# Designing a minibinder against a ThiS family protein

The site on this bacterial ThiS family protein poses a problem of mixed chemistry. Its strands and loops expose aromatic and aliphatic side chains close to arginines, an aspartate and several amides. A binder has to cover the nonpolar surface while giving the nearby polar groups partners to replace the water they lose.

Target sequence: MLGRNERMVVNVRLFGILAILAGERMVAFEMESGATLGDVITGLGKRFGREFVDRIFRIPGEMHSYCQVFVNDAQVNDLDVELKCNGSPAEVGIILLMASEGG

Starting binder, 94 residues: PSREEVIRRLKEVKEKVERILSAVGVDNRELLEELLRAIEEGDFGGVAVYIGVARQLAEKKLKRDGKEHLIKAVNSKFLGIFSELDDIDEEARQ

Co-folded model of the target and the binder:
């Protein structure tokens, strides 16, 4: 039975407007081994609220096309991807690459 | 910092992007011209978008060339550049 397993640390780097909304550029979570990208984003929503999550999701379960996420420096598009820590924290980067309104 | 100093620092960021694209084998003059225009206008959002396009072009080139093993290192460099852009933006607002 996979009850209490090893814990892992996930470091989330927030860029641009996400960092401004959060008030932080780096957020750390302690999660169970096997956590997915979706679990991390759920944690971000619990911490920073609906306005923050709405910048990431166009609709529930679907990120905006301009939202780019990196897991251990690899761009991923799948919320079900499992985070791997291999003896060090998993690193997640989230950036919104939105066209400027006036220029 | 003065407007001229902000533009100078943003141009240094552009040079870093140019060096990465050159090392990967991406030659896209129009992209670099649009990036420069955004820099001279002080459009931090536009600068980020064009740098993001540069990263995507680099990743596609590496995949096309069978060099996928370099993608994480290149992405790491671009994430550092985005962090530097945020530093410049924050300091410019002071």

Every structure and outcome here is a computed prediction, with no affinity measurement behind it.

In the starting model, binder helices 3 and 4 face the site. Their V49, L79 and F82 cover a nonpolar patch formed by target F15, F70, I95 and L97. Binder R55, K72 and N75 meet the region around target D73 and Q75, while binder D86, D87 and E90 gather near target R25. Each design is compared with the working design, the best sequence up to that point.

## A48F and I71H

Together, A48F and I71H are expected to hurt binding severely. On binder helix 3, A48 only grazes target L97, whereas the larger phenylalanine lies against target G16 and I95. On helix 4, I71 has no stable partner, and the histidine reaches target A74. Elsewhere, the backbone of binder D86 loses its hydrogen bond to target R25. The added bulk may shift how the helices sit, so new contacts need not mean a better fit. The starting sequence remains the working design.

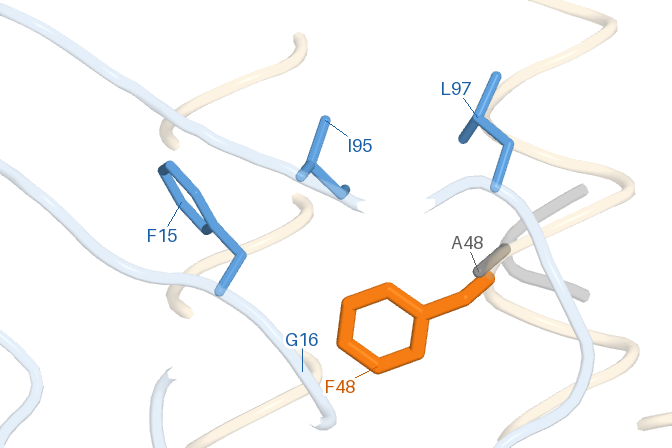
Binder substitution A48F, with the old side chain in gray, the new one in orange, and target F15, G16, I95 and L97 in blue. These views use one predicted model apiece and draw its polar contacts as dashes; a bond that most other predictions lack is treated as absent in the text.

## E59K and I71L

The pair E59K and I71L is expected to hurt badly. Binder E59, on helix 3, lightly touches target Q75, and I71 makes no lasting contact. The variant cannot be placed reliably on the target, so its contacts are unknown. One substitution reverses a charge and the other moves a side-chain branch, but the sparse original contacts do not explain the loss. Neither is kept.

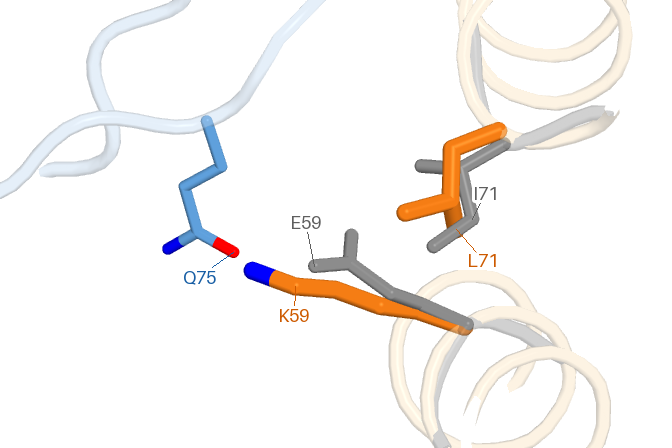
E59K and I71L near target Q75, with the variant laid onto the earlier design's pose.

## S76L and D86S

Combining S76L with D86S, both on helix 4, is expected to hurt greatly. Binder S76 brushes target D73, while D86 hydrogen-bonds to the backbone of target G16 and uses its own backbone to bond with target R25. No dependable binding arrangement emerges for the variant. Serine may be too short to reach target G16, and leucine may be a poor neighbor for a carboxylate. Both are dropped.

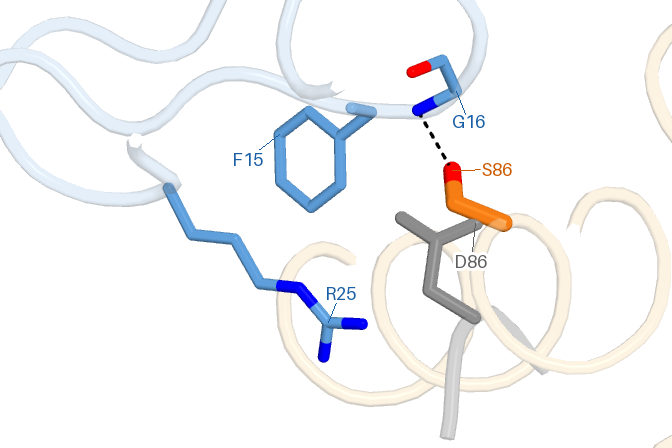
D86S beside target F15, G16 and R25.

## R37I and R55A

This design carries R37I and R55A and is expected to hurt binding substantially. Binder position 37, on helix 2, has no steady contact with either side chain. On helix 3, R55 rests against target F70 and hydrogen-bonds to target Q75; alanine keeps only a faint touch on that glutamine. Binder E59 now leans on target Q75, and the D86 backbone loses its bond to target R25. Removal of R55 is the likelier cause, although it is not tested alone. Both arginines stay.

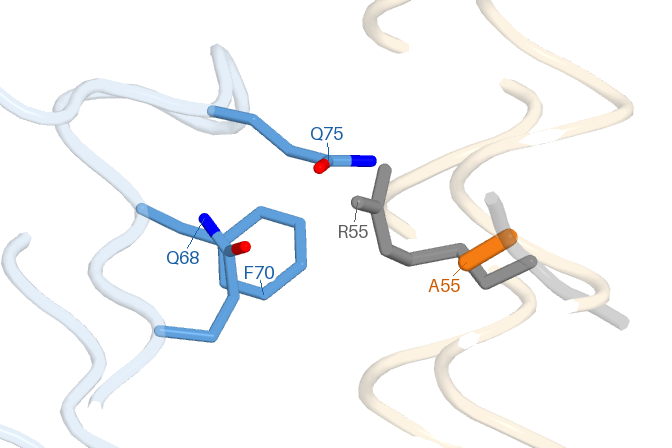
R55A with target Q68, F70 and Q75.

## R55S and L79M

R55S with L79M is expected to hurt sharply. Binder L79, on helix 4, normally nestles against target F15 and F70, and R55 also covers the latter ring. The variant yields no trustworthy pose. Serine lacks arginine's reach and methionine is more flexible than leucine, so the pair plausibly loosens the cover over target F70. The working design is unchanged.

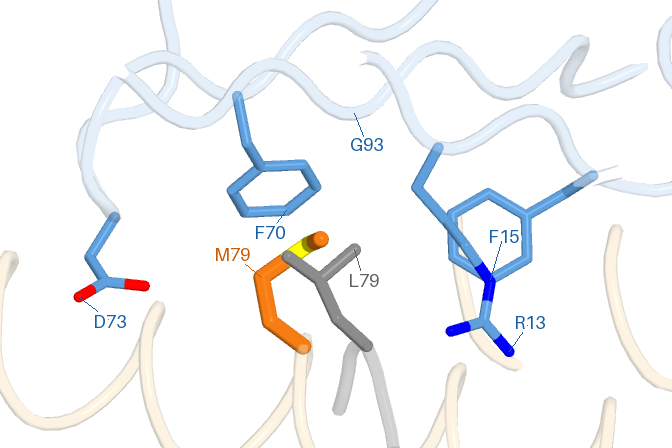
L79M among target R13, F15, F70, D73 and G93.

## R37Y and R55K

Introducing R37Y and R55K is expected to hurt by a wide margin. Binder R37 has no regular target partner, and the variant's placement is too uncertain to assign contacts. Lysine preserves the charge of R55 but lacks its flat guanidinium group, which suits both aromatic packing and hydrogen bonding. Alongside the alanine and serine results, this suggests that target F70 and Q75 favor arginine itself, though each replacement comes with a second substitution. The pair is discarded.

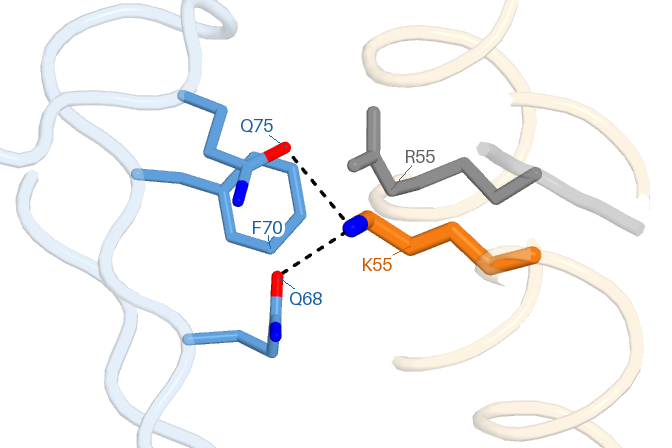
R55K near target Q68, F70 and Q75.

## G52N and S76R

Together, G52N and S76R are expected to help binding. On binder helix 3, G52 scarcely reaches target L97, and asparagine supplies a side chain that settles against it. On helix 4, the glancing contact of S76 with target D73 becomes close packing and a salt bridge. A long cationic side chain is a natural partner for that aspartate, but either substitution could account for the gain. Both enter the working design.

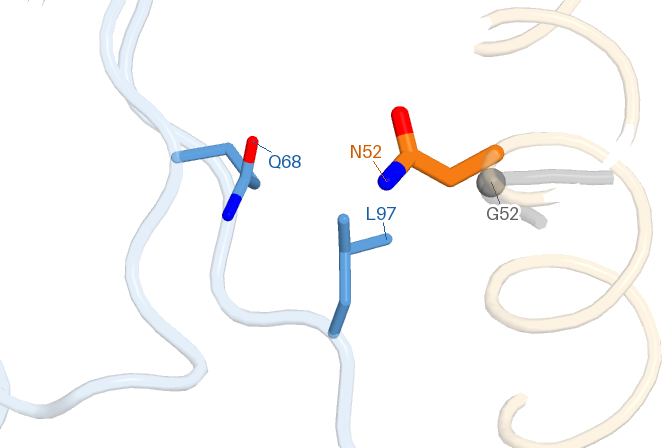
G52N beside target Q68 and L97.

## K72A and R76K

The helix 4 pair K72A and R76K is expected to hurt. Binder K72 lies against target D73, whereas alanine only skims target N72 and D73. Lysine at binder position 76 still contacts the aspartate but loses the salt bridge. Thinner packing and less positive charge around this acidic loop probably explain the decline. K72 and R76 are retained.

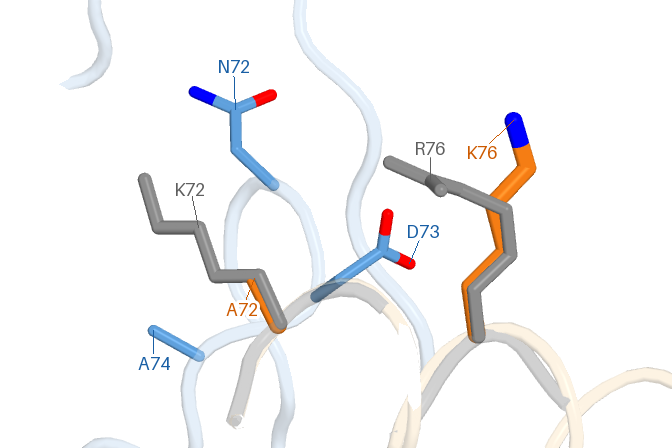
K72A and R76K with target N72, D73 and A74.

## E59P and E90K

E59P combined with E90K is expected to hurt severely. Binder E59 has only marginal contact with target Q75, while E90, on helix 4, forms a salt bridge with target R25. The variant has no reliable modelled position. Proline could distort helix 3 because it cannot donate a backbone hydrogen bond, and lysine could repel the target arginine. Either might suffice, and neither is carried forward.

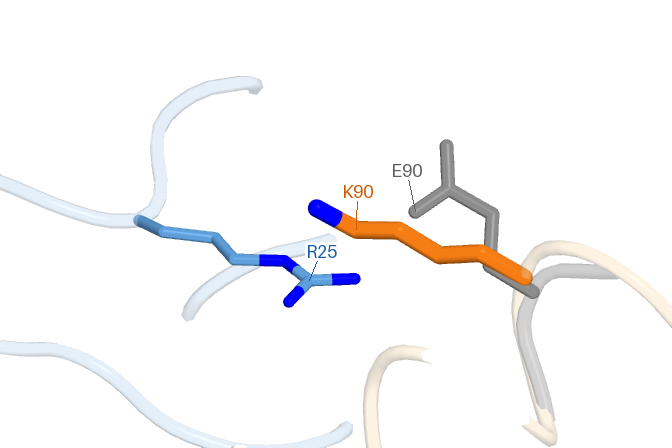
E90K near target R25, with the variant superimposed on the earlier design's pose.

## F82H and D86Q

Making F82H and D86Q on helix 4 is expected to hurt a great deal. Binder F82 spans target F15, I95 and L97; the smaller, more polar histidine loses the leucine. Binder D86 contacts target F15 and bonds to the backbone of target G16. Glutamine still meets the ring, but bonds to the backbone of target L14 instead and lies along target R25. The cost may come from putting a polar ring on a nonpolar patch, removing a negative charge near arginine, or both. The working design stands.

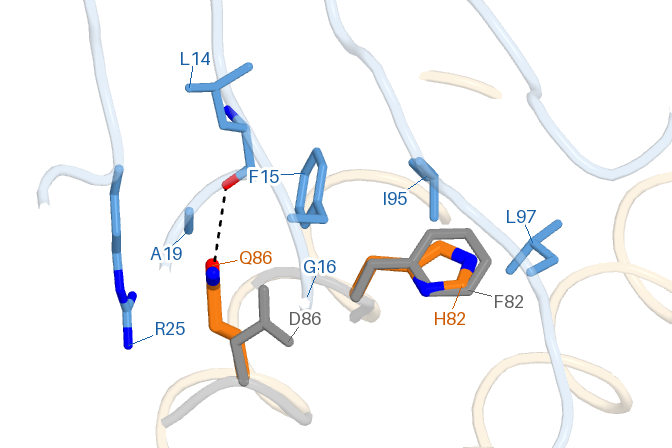
F82H and D86Q amid target L14, F15, G16, R25, I95 and L97.

## D43N and D86E

The substitutions D43N and D86E are expected to hurt heavily. In a binder loop, D43 hydrogen-bonds to the backbone of target S100, and asparagine holds no lasting contact. Glutamate at binder position 86 keeps the bond to target G16, trades packing against target F15 for target R25, and bonds to that arginine through its backbone. Even conservative changes can rearrange contacts, although which loss matters here is unresolved. Both aspartates remain.

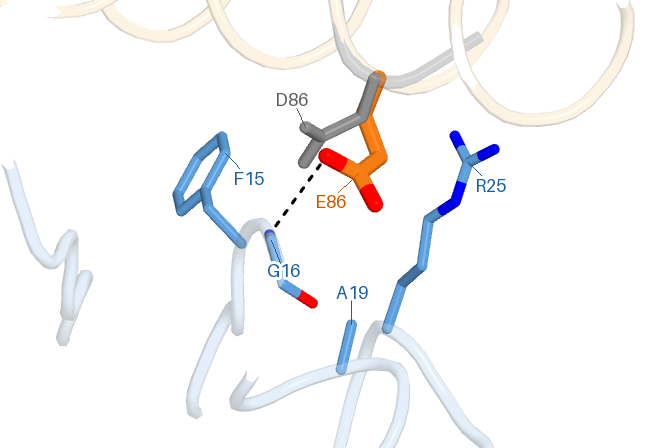
D86E with target F15, G16, A19 and R25.

## Q56H and L79M

Q56H paired with L79M is expected to hurt greatly. On binder helix 3, Q56 grazes target Q68 and Q75, and histidine loses even those contacts. Methionine at binder position 79 meets target F15 and F70 just as leucine does. The contacts offer little explanation for so large a drop. Both designs containing L79M fare poorly, which hints at a preference for leucine's shape without proving it. Neither substitution is adopted.

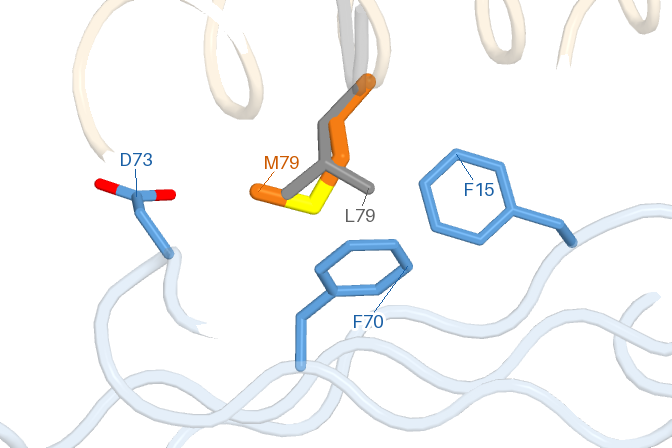
L79M beside target F15, F70 and D73.

## V53T and S83D

This design carries V53T and S83D and is expected to help binding. Binder position 53, on helix 3, has no persistent target contact before or after. On helix 4, S83 only brushes target F15 and R25, whereas aspartate forms a salt bridge with target R13 and hydrogen-bonds through its backbone to target R25. Pairing with another target arginine is the likely benefit, though an indirect contribution from threonine cannot be excluded. Both join the working design.

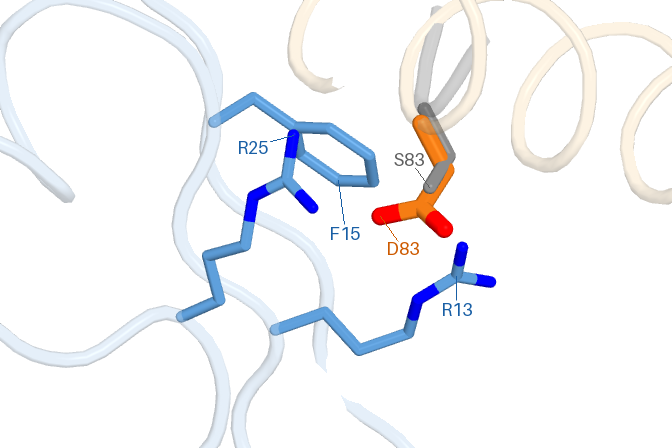
S83D with target R13, F15 and R25.

## E41G and G45A

Introducing E41G and G45A is expected to help. Binder position 41, on helix 2, makes no steady contact in either form. On helix 3, G45 lightly touches target M98, and alanine extends that touch to target A99. Such faint contacts hardly explain the gain. Alanine may stabilize helix 3, or glycine may ease the turn leading into it. Both are carried forward.

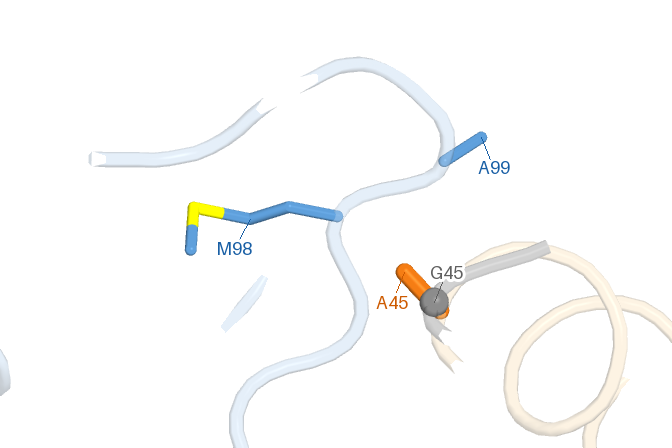
G45A near target M98 and A99.

## A45I and V49E

On helix 3, A45I and V49E are together expected to hurt. Isoleucine loses the light contacts that binder A45 makes with target M98 and A99. Binder V49 sits against target L97 and A99, while glutamate meets target M98 instead. A carboxylate probably suits this nonpolar stretch less well than valine, and isoleucine may be too bulky for its position. The working design keeps A45 and V49.

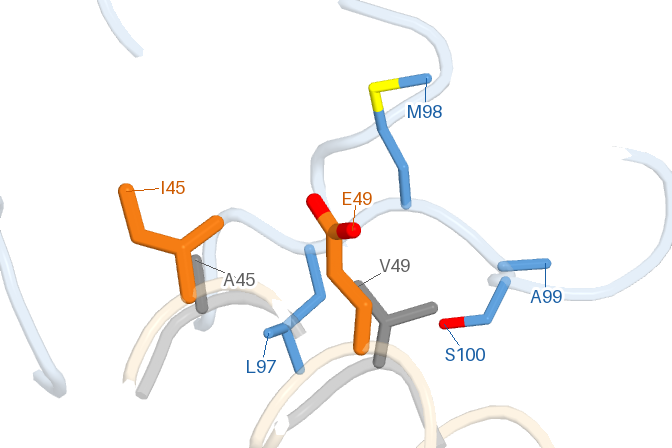
A45I and V49E along target L97, M98, A99 and S100.

## G41A and G46S

G41A with G46S is expected to leave binding essentially unchanged. Neither binder position, on helix 2 and helix 3 respectively, holds a steady target contact before or after. Small side chains appear to be tolerated at both, which argues against a special need for glycine at position 41. The working design is kept as it is.

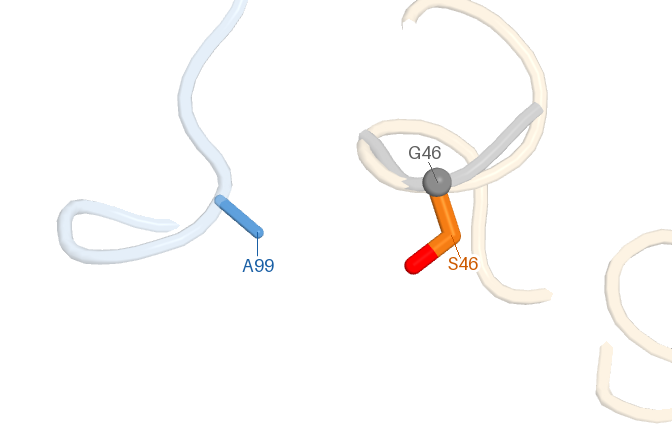
G46S near target A99.

## The design with E41G, G45A, G52N, V53T, S76R and S83D

The best design overall carries these six substitutions. It is predicted to bind far better than the starting sequence, and its interface is modelled with confidence.

Final sequence: PSREEVIRRLKEVKEKVERILSAVGVDNRELLEELLRAIEGGDFAGVAVYINTARQLAEKKLKRDGKEHLIKAVNRKFLGIFDELDDIDEEARQ

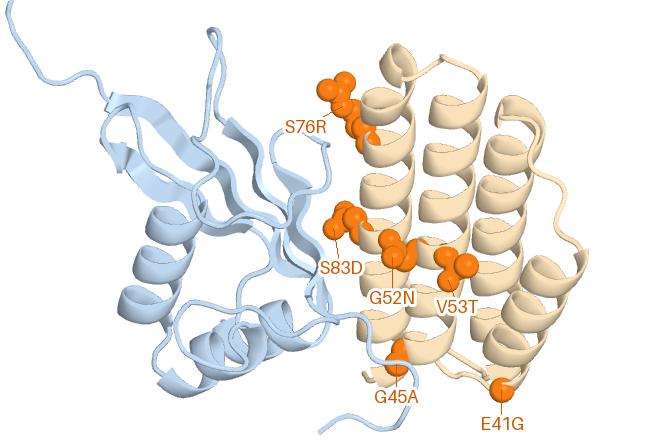
The whole final complex, with the target in pale blue, the binder in pale orange and the side chains that differ from the start as orange spheres.

## What this target wants from a binder

The predictions favor a nonpolar center flanked by complementary charges, though paired substitutions make each single-position preference an inference. At the center, binder L79 and F82 supply aliphatic and aromatic cover for target F15, F70 and I95. Binder V49 and N52 extend that cover to target L97, with small side chains nearby at positions 45 and 46.

On one flank, the favored side chains are long and basic: binder R55 against target F70 and Q75, and binder K72 and R76 against target D73. Binder N75 adds a hydrogen bond to that aspartate's backbone. On the other flank they are acidic. Binder D83 pairs with target R13 and R25 in the final model, binder D87 and E90 also pair with target R25, and binder D86 bonds to the backbone of target G16.

The predictions disfavor polar replacements at binder positions 49 and 82, bulk at 45 and 48, methionine at 79, proline within helix 3 and positive charge facing target R25. They also caution against treating like charges as interchangeable, since designs with lysine at binder position 55 or 76, or glutamate at 86, are all expected to bind less well.